# An antibody Fv against a Lactococcus phage protein

Target, a phage protein from Lactococcus: MTPKQKLLNDIKEGMTNGSVTLSVDIVIPDMPRKETVINHRDNFLVKHDYYEKAYDDSLRLLTNSEIRIASYRIGTNYVEVPE

Starting Fv, with heavy (HC) and light (LC) variable domains: VH: EVQLQESGPSLVKPSQTLSLTCSVTGDSINAVFWSWIRKFPGNKLEYMGYITMFGGDYYHPSLKSRISITRDTSKNQHYLQLSSVTTEDTATYYCANSPPAYWGEGTLVTVSA VL: DIVLTQSPATLSVTPGDSVSLSCRASQSVSTYLHWYQQKSHESPRLLIKYASTRLSGIPSRFSGSGSGTDFTLSINSVETEDFGMYFCQQGYTKPFTFGGGTKLEIK

Here is the predicted structure of the unmutated complex.
Amino acid sequence: MTPKQKLLNDIKEGMTNGSVTLSVDIVIPDMPRKETVINHRDNFLVKHDYYEKAYDDSLRLLTNSEIRIASYRIGTNYVEVPE
Amino acid sequence: EVQLQESGPSLVKPSQTLSLTCSVTGDSINAVFWSWIRKFPGNKLEYMGYITMFGGDYYHPSLKSRISITRDTSKNQHYLQLSSVTTEDTATYYCANSPPAYWGEGTLVTVSA
Amino acid sequence: DIVLTQSPATLSVTPGDSVSLSCRASQSVSTYLHWYQQKSHESPRLLIKYASTRLSGIPSRFSGSGSGTDFTLSINSVETEDFGMYFCQQGYTKPFTFGGGTKLEIK
């Protein structure tokens, strides 16, 4: 299972198990810290569709592969994404 | 090359909302952060906050209750809204790609009765 | 908040002099320290990013050094177009902060 497919599956599971937030940590080149994006459950479907379109199978941004999702948390499920 | 230009009113009354537009021209494909910085009389600079291309935002804690930064990608514009202004909000306002900051032209906003 | 203290507040020089402007951080900012120049009636211009990387188009008489808490902007042989304000800014820890500036003026 690719990192992207795992993220998409975890978001779908979060919709059914009552998870409230999805927290995504993004690595941006030349920044000292990851940028965290917090998504409330009302936006899970919109964000699922966005991540499906905008990122490759390794969770790197299609328009700039130096930008990547490094980790995410949904409910108690924390996942680190391999480089 | 990216060029940034602020527009909006130069005079705002106390208690009103300050609304500014940043118009971006040129190649913006590498711009991740869309931010606002202001310079007070006396040369004090304040980094007000940003929105990212990912939809995340950050605001200076002292402004968090009254600031909003939004964007319209179809117009290549982003916006500052600062509510409940006082005379202490008188400053030159800059939009920027930052950090490090690549500054727009700046627009002086005076808050006065 | 990380406080950036710039010294001196004013630096009066004759064209041709070489000068150093100091920026001291209240805690480490690693190399995430940037320098800007602002001339009268202009917007700030980025000179040096990440402590020591000079932007394309910035004259070689400008250089930056330092890491952690102590940073220096050096101007070798000041030219008349160099007079104005110089600000440092840290991009390491939010809120991002600026120094109070150094005014470079003609003696």

Numbering runs sequentially along each chain, and residues without an HC or LC prefix belong to the target. The site centred on a loop carrying I28, D30, M31, P32 and R33, flanked by strand residues I26, E35 and V37. Helical K47 and Y50 and loop residues Y55, L61 and I67 completed it.

Initially, HC F54 lay against I26, I28 and I67, while HC F33, HC P99 and LC Y32 touched M31. LC Y50 engaged D30, LC Y92 and LC T93 met R33, and HC Y50 and LC K94 held E35.

All structures and binding verdicts here came from computed predictions of the interface, not experiments. Each variant was built from, and compared with, the best design so far, called the reference.

## The heavy-chain aromatics and the R33 edge

The first variant combined HC F to R at position 33, HC F to W at 54 and LC Y to W at 92, and was predicted to bind worse. HC R33 formed a salt bridge with D30 but left I28 and E35, while HC W54 added contacts with V37 and Y50. LC W92 stopped packing on R33, which also lost its hydrogen bond from LC T93. The new contacts apparently did not repay these losses.

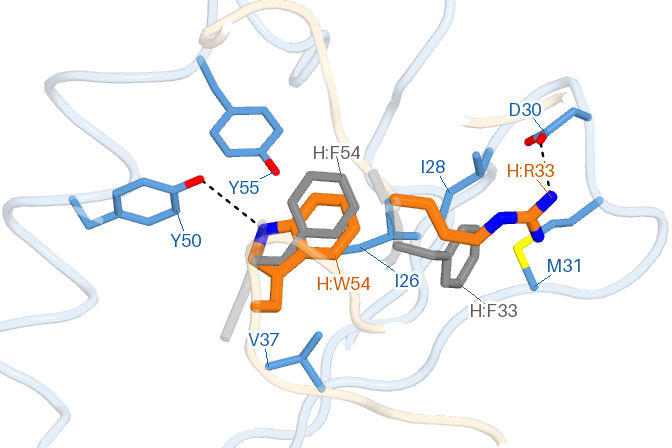
HC F to W at 54 and F to R at 33 near I28, D30 and M31, with old side chains gray, new ones orange and target residues blue. Each close-up shows one of several predicted models, with close polar atoms joined by dashes; some don't hold up in repeat predictions, and the text doesn't count them.

HC V to I at 32, HC T to N at 52 and LC Y to D at 92 together ranked higher, becoming the reference. The longer HC I32 settled against I28, and the amide of HC N52 added a hydrogen bond to E35. LC D92 exchanged ring packing for a salt bridge with R33 while keeping the backbone hydrogen bond. Any of the three could have contributed.

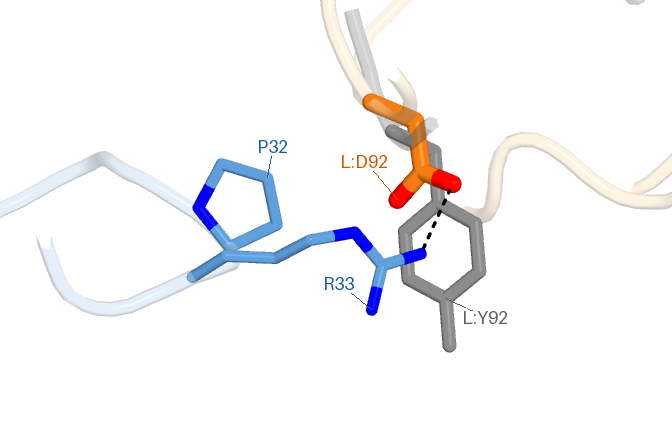
LC Y to D at 92, beside P32 and R33.

With HC F to I at 33, M to W at 53 and P to Q at 99, the design ranked far lower. No reliable bound arrangement emerged. Of the replaced residues, only HC F33 had made substantial contacts, so losing its ring was a plausible cause.

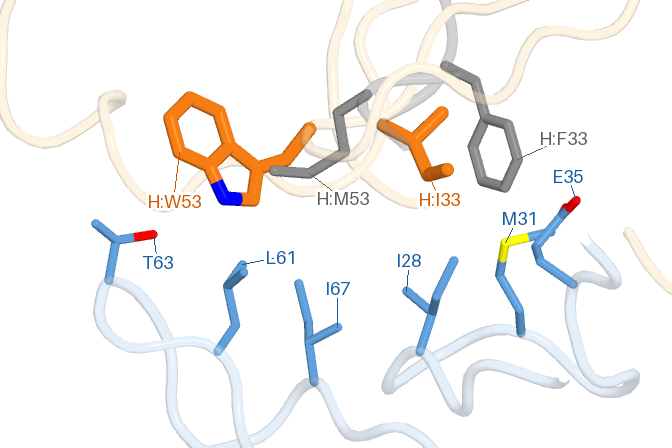
HC F to I at 33 and M to W at 53, with I28, M31, E35 and L61.

HC G to F at 56, with LC G to V at 91 and T to Y at 93, was predicted to bind much worse. HC F56 packed on V37 and LC Y93 on R33, but HC F54 lost a backbone hydrogen bond to K47 and LC Y32 lost its packing on M31. Replacing glycines may have shifted the loops.

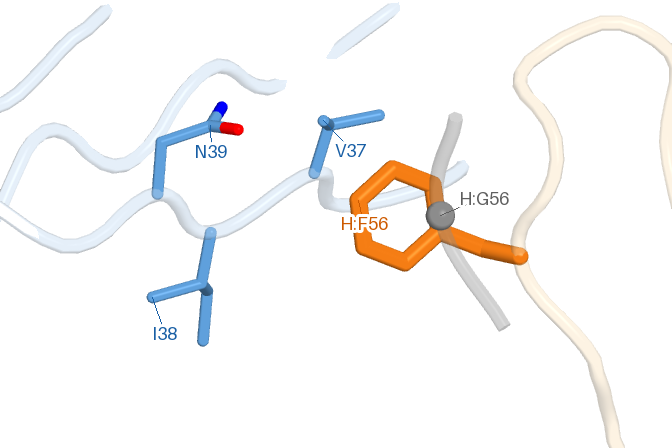
HC G to F at 56, beside V37, I38 and N39.

## The tyrosines and neighbouring loops

Changing HC Y to F at 50, LC Y to K at 32 and LC Y to N at 50 gave a far lower rank. The complex could not be modelled confidently. These mutations removed the hydroxyl that had bonded to E35 and two rings that had covered D30, M31 and P32.

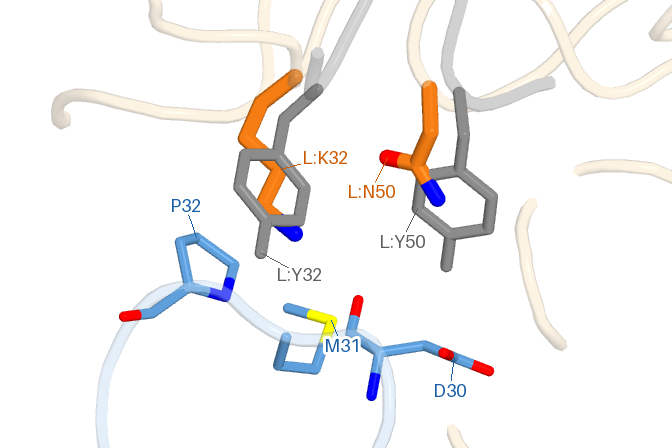
LC Y to K at 32 and Y to N at 50, overlaid on the earlier pose near D30, M31 and P32.

A variant with HC G to I at 56, HC P to I at 99 and LC D to R at 92 was predicted to bind far worse. The isoleucines reached V37 and D30, but LC R92 placed a positive charge beside R33, probably repelling it. Packing on E35 and the bond to K47 also disappeared.

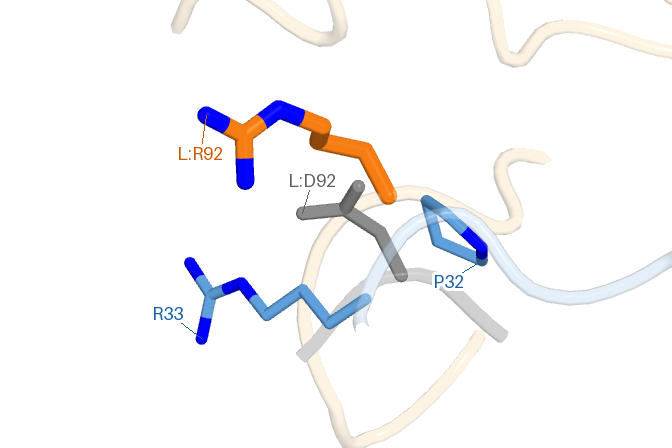
LC D to R at 92, near P32 and R33.

HC M to H at 53, HC F to L at 54 and LC Y to W at 32 ranked much lower. HC H53 gained L61 and LC W32 gained D30. However, HC L54 packed only on I26 and L61, whereas the phenylalanine had spanned I26, I28, V37 and I67. Leucine may have covered this hydrophobic patch too poorly.

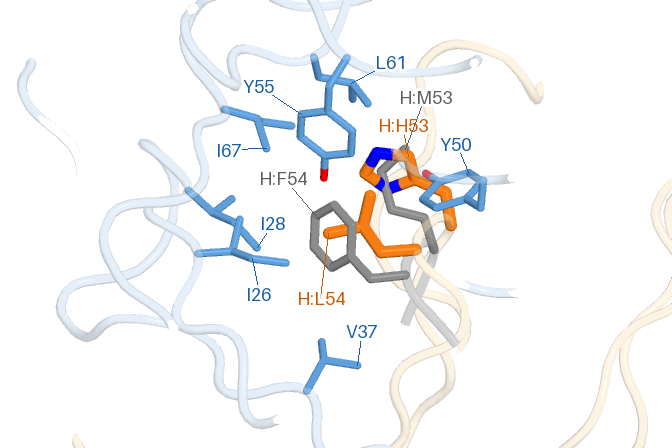
HC F to L at 54 and M to H at 53, among I26, I28, V37, L61 and I67.

Predicted binding was also far worse with HC Y to P at 50, HC F to Y at 54 and LC Y to R at 32. No trustworthy pose was found. Partners of E35, the hydrophobic patch and M31 had all changed at once, leaving the cause unresolved.

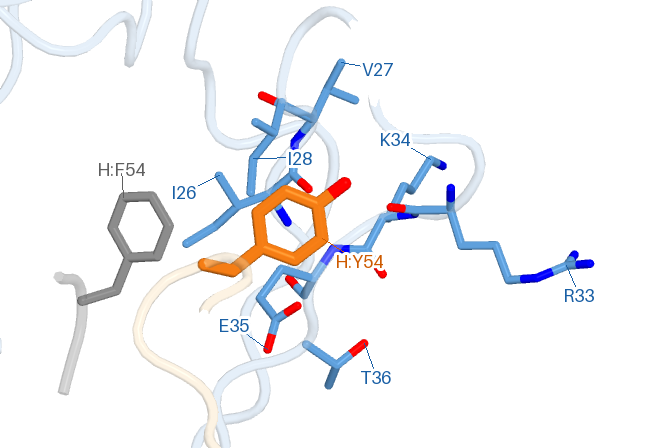
HC F to Y at 54, superimposed on the earlier pose with I26, I28 and E35.

HC F to L at 33, HC Y to E at 50 and LC D to S at 92 ranked far below the reference. The pose was again uncertain. Glutamate put a negative charge where tyrosine had bonded to acidic E35, a likely mismatch, and serine could not form a salt bridge with R33.

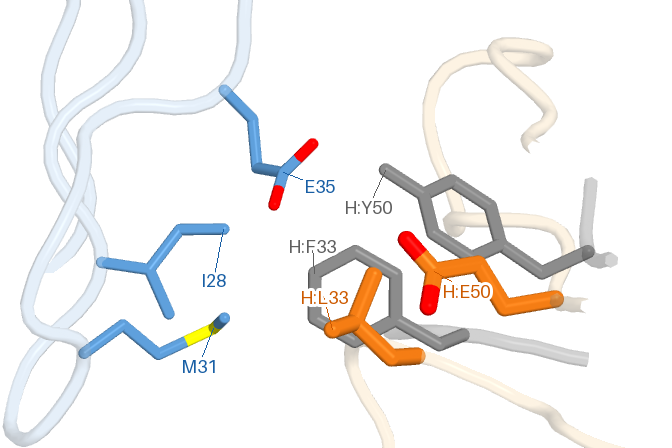
HC F to L at 33 and Y to E at 50, with I28, M31 and E35.

## Around M31 and P32

HC P to I at 99, with LC D to W at 92 and F to W at 96, left the rank about unchanged, and the reference stayed. LC W92 traded the salt bridge for packing on P32, LC W96 reached M31, and HC I99 still only grazed M31. HC F33 lost its packing on E35. Gains and losses may have cancelled.

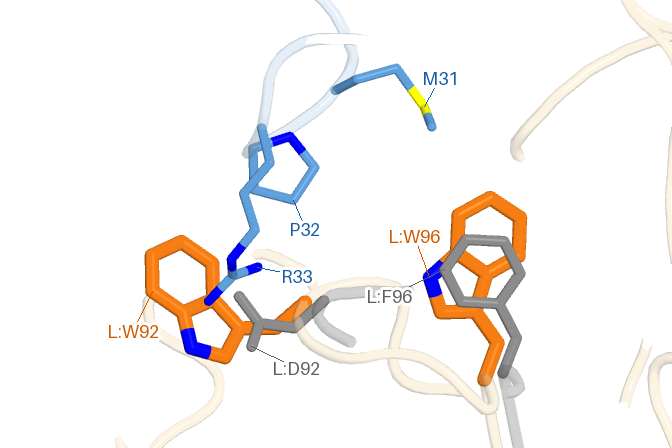
LC D to W at 92 and F to W at 96, around M31, P32 and R33.

The combination of HC F to W at 33, LC Y to H at 32 and LC Y to E at 50 was predicted to bind much worse. HC W33 kept I28 and M31 but not E35, which also lost its salt bridge with LC K94. LC H32 retained only P32. LC E50 scarcely met D30, consistent with repulsion between two acids.

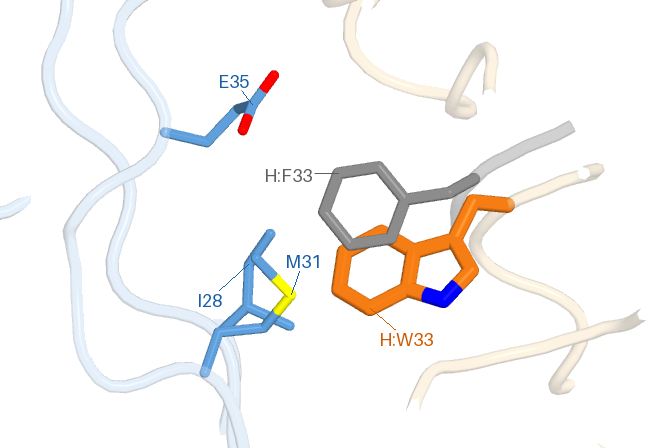
HC F to W at 33, beside I28, M31 and E35.

Two mutations, HC G to S at 56 and LC Y to A at 32, sent the rank far lower. Alanine lost M31 and only brushed P32, suggesting that this nonpolar stretch needed a broad ring. Serine packed on V37 and LC K49 paired with D30, but HC F33 came away from E35.

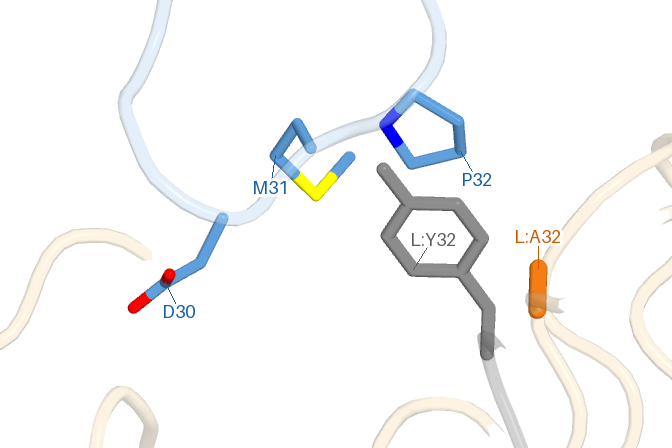
LC Y to A at 32, facing D30, M31 and P32.

HC Y to F at 50, G to Y at 55 and P to R at 99 were together predicted to bind far worse. Without its hydroxyl, HC F50 lost the hydrogen bond to E35 and most of its contact there. HC Y55 found no steady partner, and HC R99 hardly reached D30. The bond to K47 and LC Y32's packing on M31 were lost too.

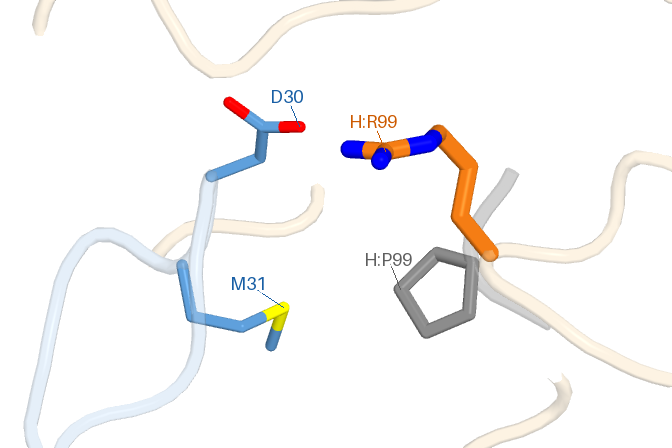
HC P to R at 99, near D30 and M31.

LC L to V at 55 and G to F at 91 gave a variant predicted to bind better, which became the reference. Glycine had only skimmed P32, whereas LC F91 packed on M31, whose flexible nonpolar side chain suits aromatic rings. That was the likelier source of improvement, since neither residue at LC 55 steadily touched the target.

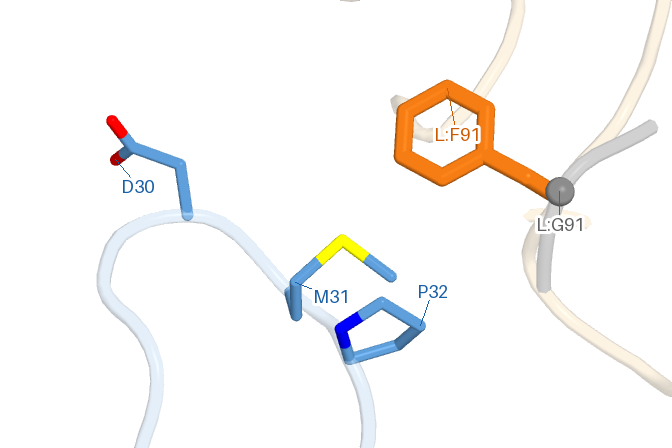
LC G to F at 91, with D30, M31 and P32.

## The light-chain CDR3 and the acidic target residues

With HC A to I at 31, HC A to E at 101 and LC D to Y at 92, the design ranked about level and was not retained. Neither new HC side chain made steady contact, although HC P99 now packed on M31. LC Y92 replaced the salt bridge with packing on P32 and R33, suggesting that either chemistry could serve there.

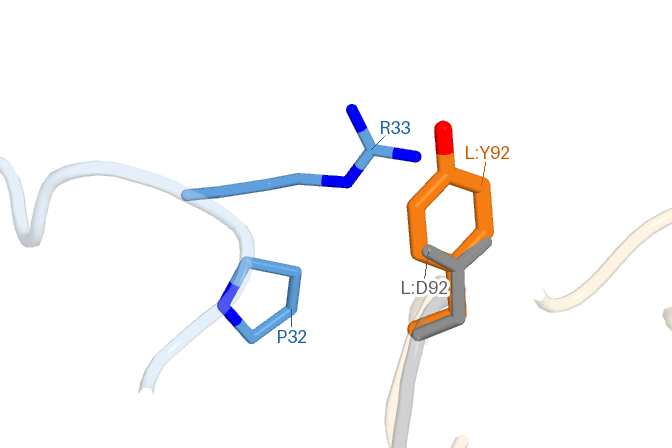
LC D to Y at 92, next to P32 and R33.

HC M to I at 53, with LC T to D at 93 and F to W at 96, ranked higher and became the reference. Where threonine had by then made little contact, LC D93 packed on R33 and gave it a second acidic partner. The larger ring of LC W96 reached M31, while HC I53 gave up L61 and just grazed Y50. The light-chain gains offered a plausible explanation, though neither was tested alone.

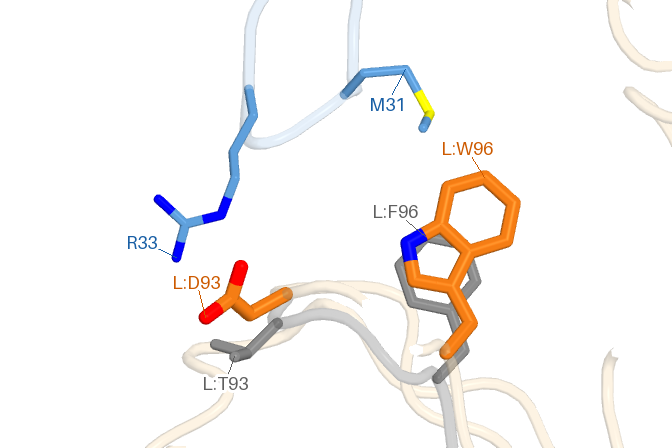
LC T to D at 93 and F to W at 96, with M31 and R33.

HC F to W at 33, with Y to R at 50 in both HC and LC, was predicted to bind far worse. LC R50 formed a salt bridge with D30, and HC W33 added I28. Yet HC R50 failed to engage E35 despite its opposite charge, and the salt bridges from LC D93 to R33 and LC K94 to E35 were lost.

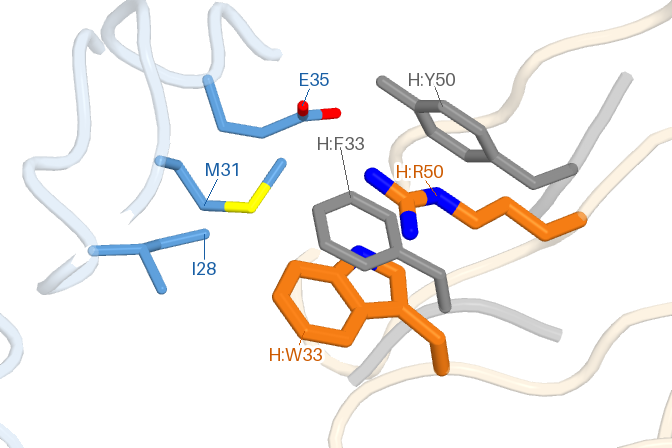
HC F to W at 33 and Y to R at 50, near I28, M31 and E35.

## The interface as a whole

The best design was the last reference, confidently modelled and predicted to bind far better than the start: VH: EVQLQESGPSLVKPSQTLSLTCSVTGDSINAIFWSWIRKFPGNKLEYMGYINIFGGDYYHPSLKSRISITRDTSKNQHYLQLSSVTTEDTATYYCANSPPAYWGEGTLVTVSA VL: DIVLTQSPATLSVTPGDSVSLSCRASQSVSTYLHWYQQKSHESPRLLIKYASTRVSGIPSRFSGSGSGTDFTLSINSVETEDFGMYFCQQFDDKPWTFGGGTKLEIK

It carried HC I32, N52 and I53, and LC V55, F91, D92, D93 and W96.

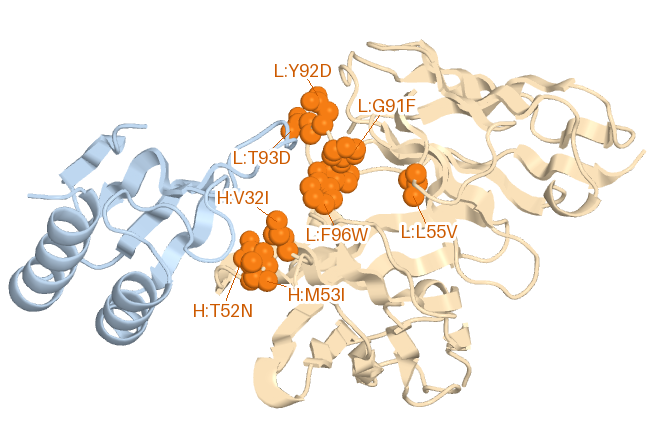
The final complex, with the target pale blue, the binder pale orange and side chains changed from the start as orange spheres.

The predictions favoured aromatic cover for M31 from HC F33 and LC Y32, F91 and W96, with LC Y32 and F91 also covering P32. The hydrophobic patch of I26, I28 and I67 suited HC F54, with HC I32 adding to I28.

The charged residues called for specific partners. E35 took hydrogen bonds from HC Y50 and N52 and a salt bridge from LC K94, while LC Y50 bonded to the backbone of D30. R33 suited aspartates at LC 92 and 93, although an aromatic at 92 appeared tolerable.

The predictions argued against like charges beside D30, R33 or E35, and against trading established rings for new salt bridges. Every variant replacing HC F33, Y50, F54 or G56, or LC Y32 or Y50, ranked lower, though always alongside other mutations. Overall, they favoured keeping those residues and adding matching chemistry at neighbouring positions.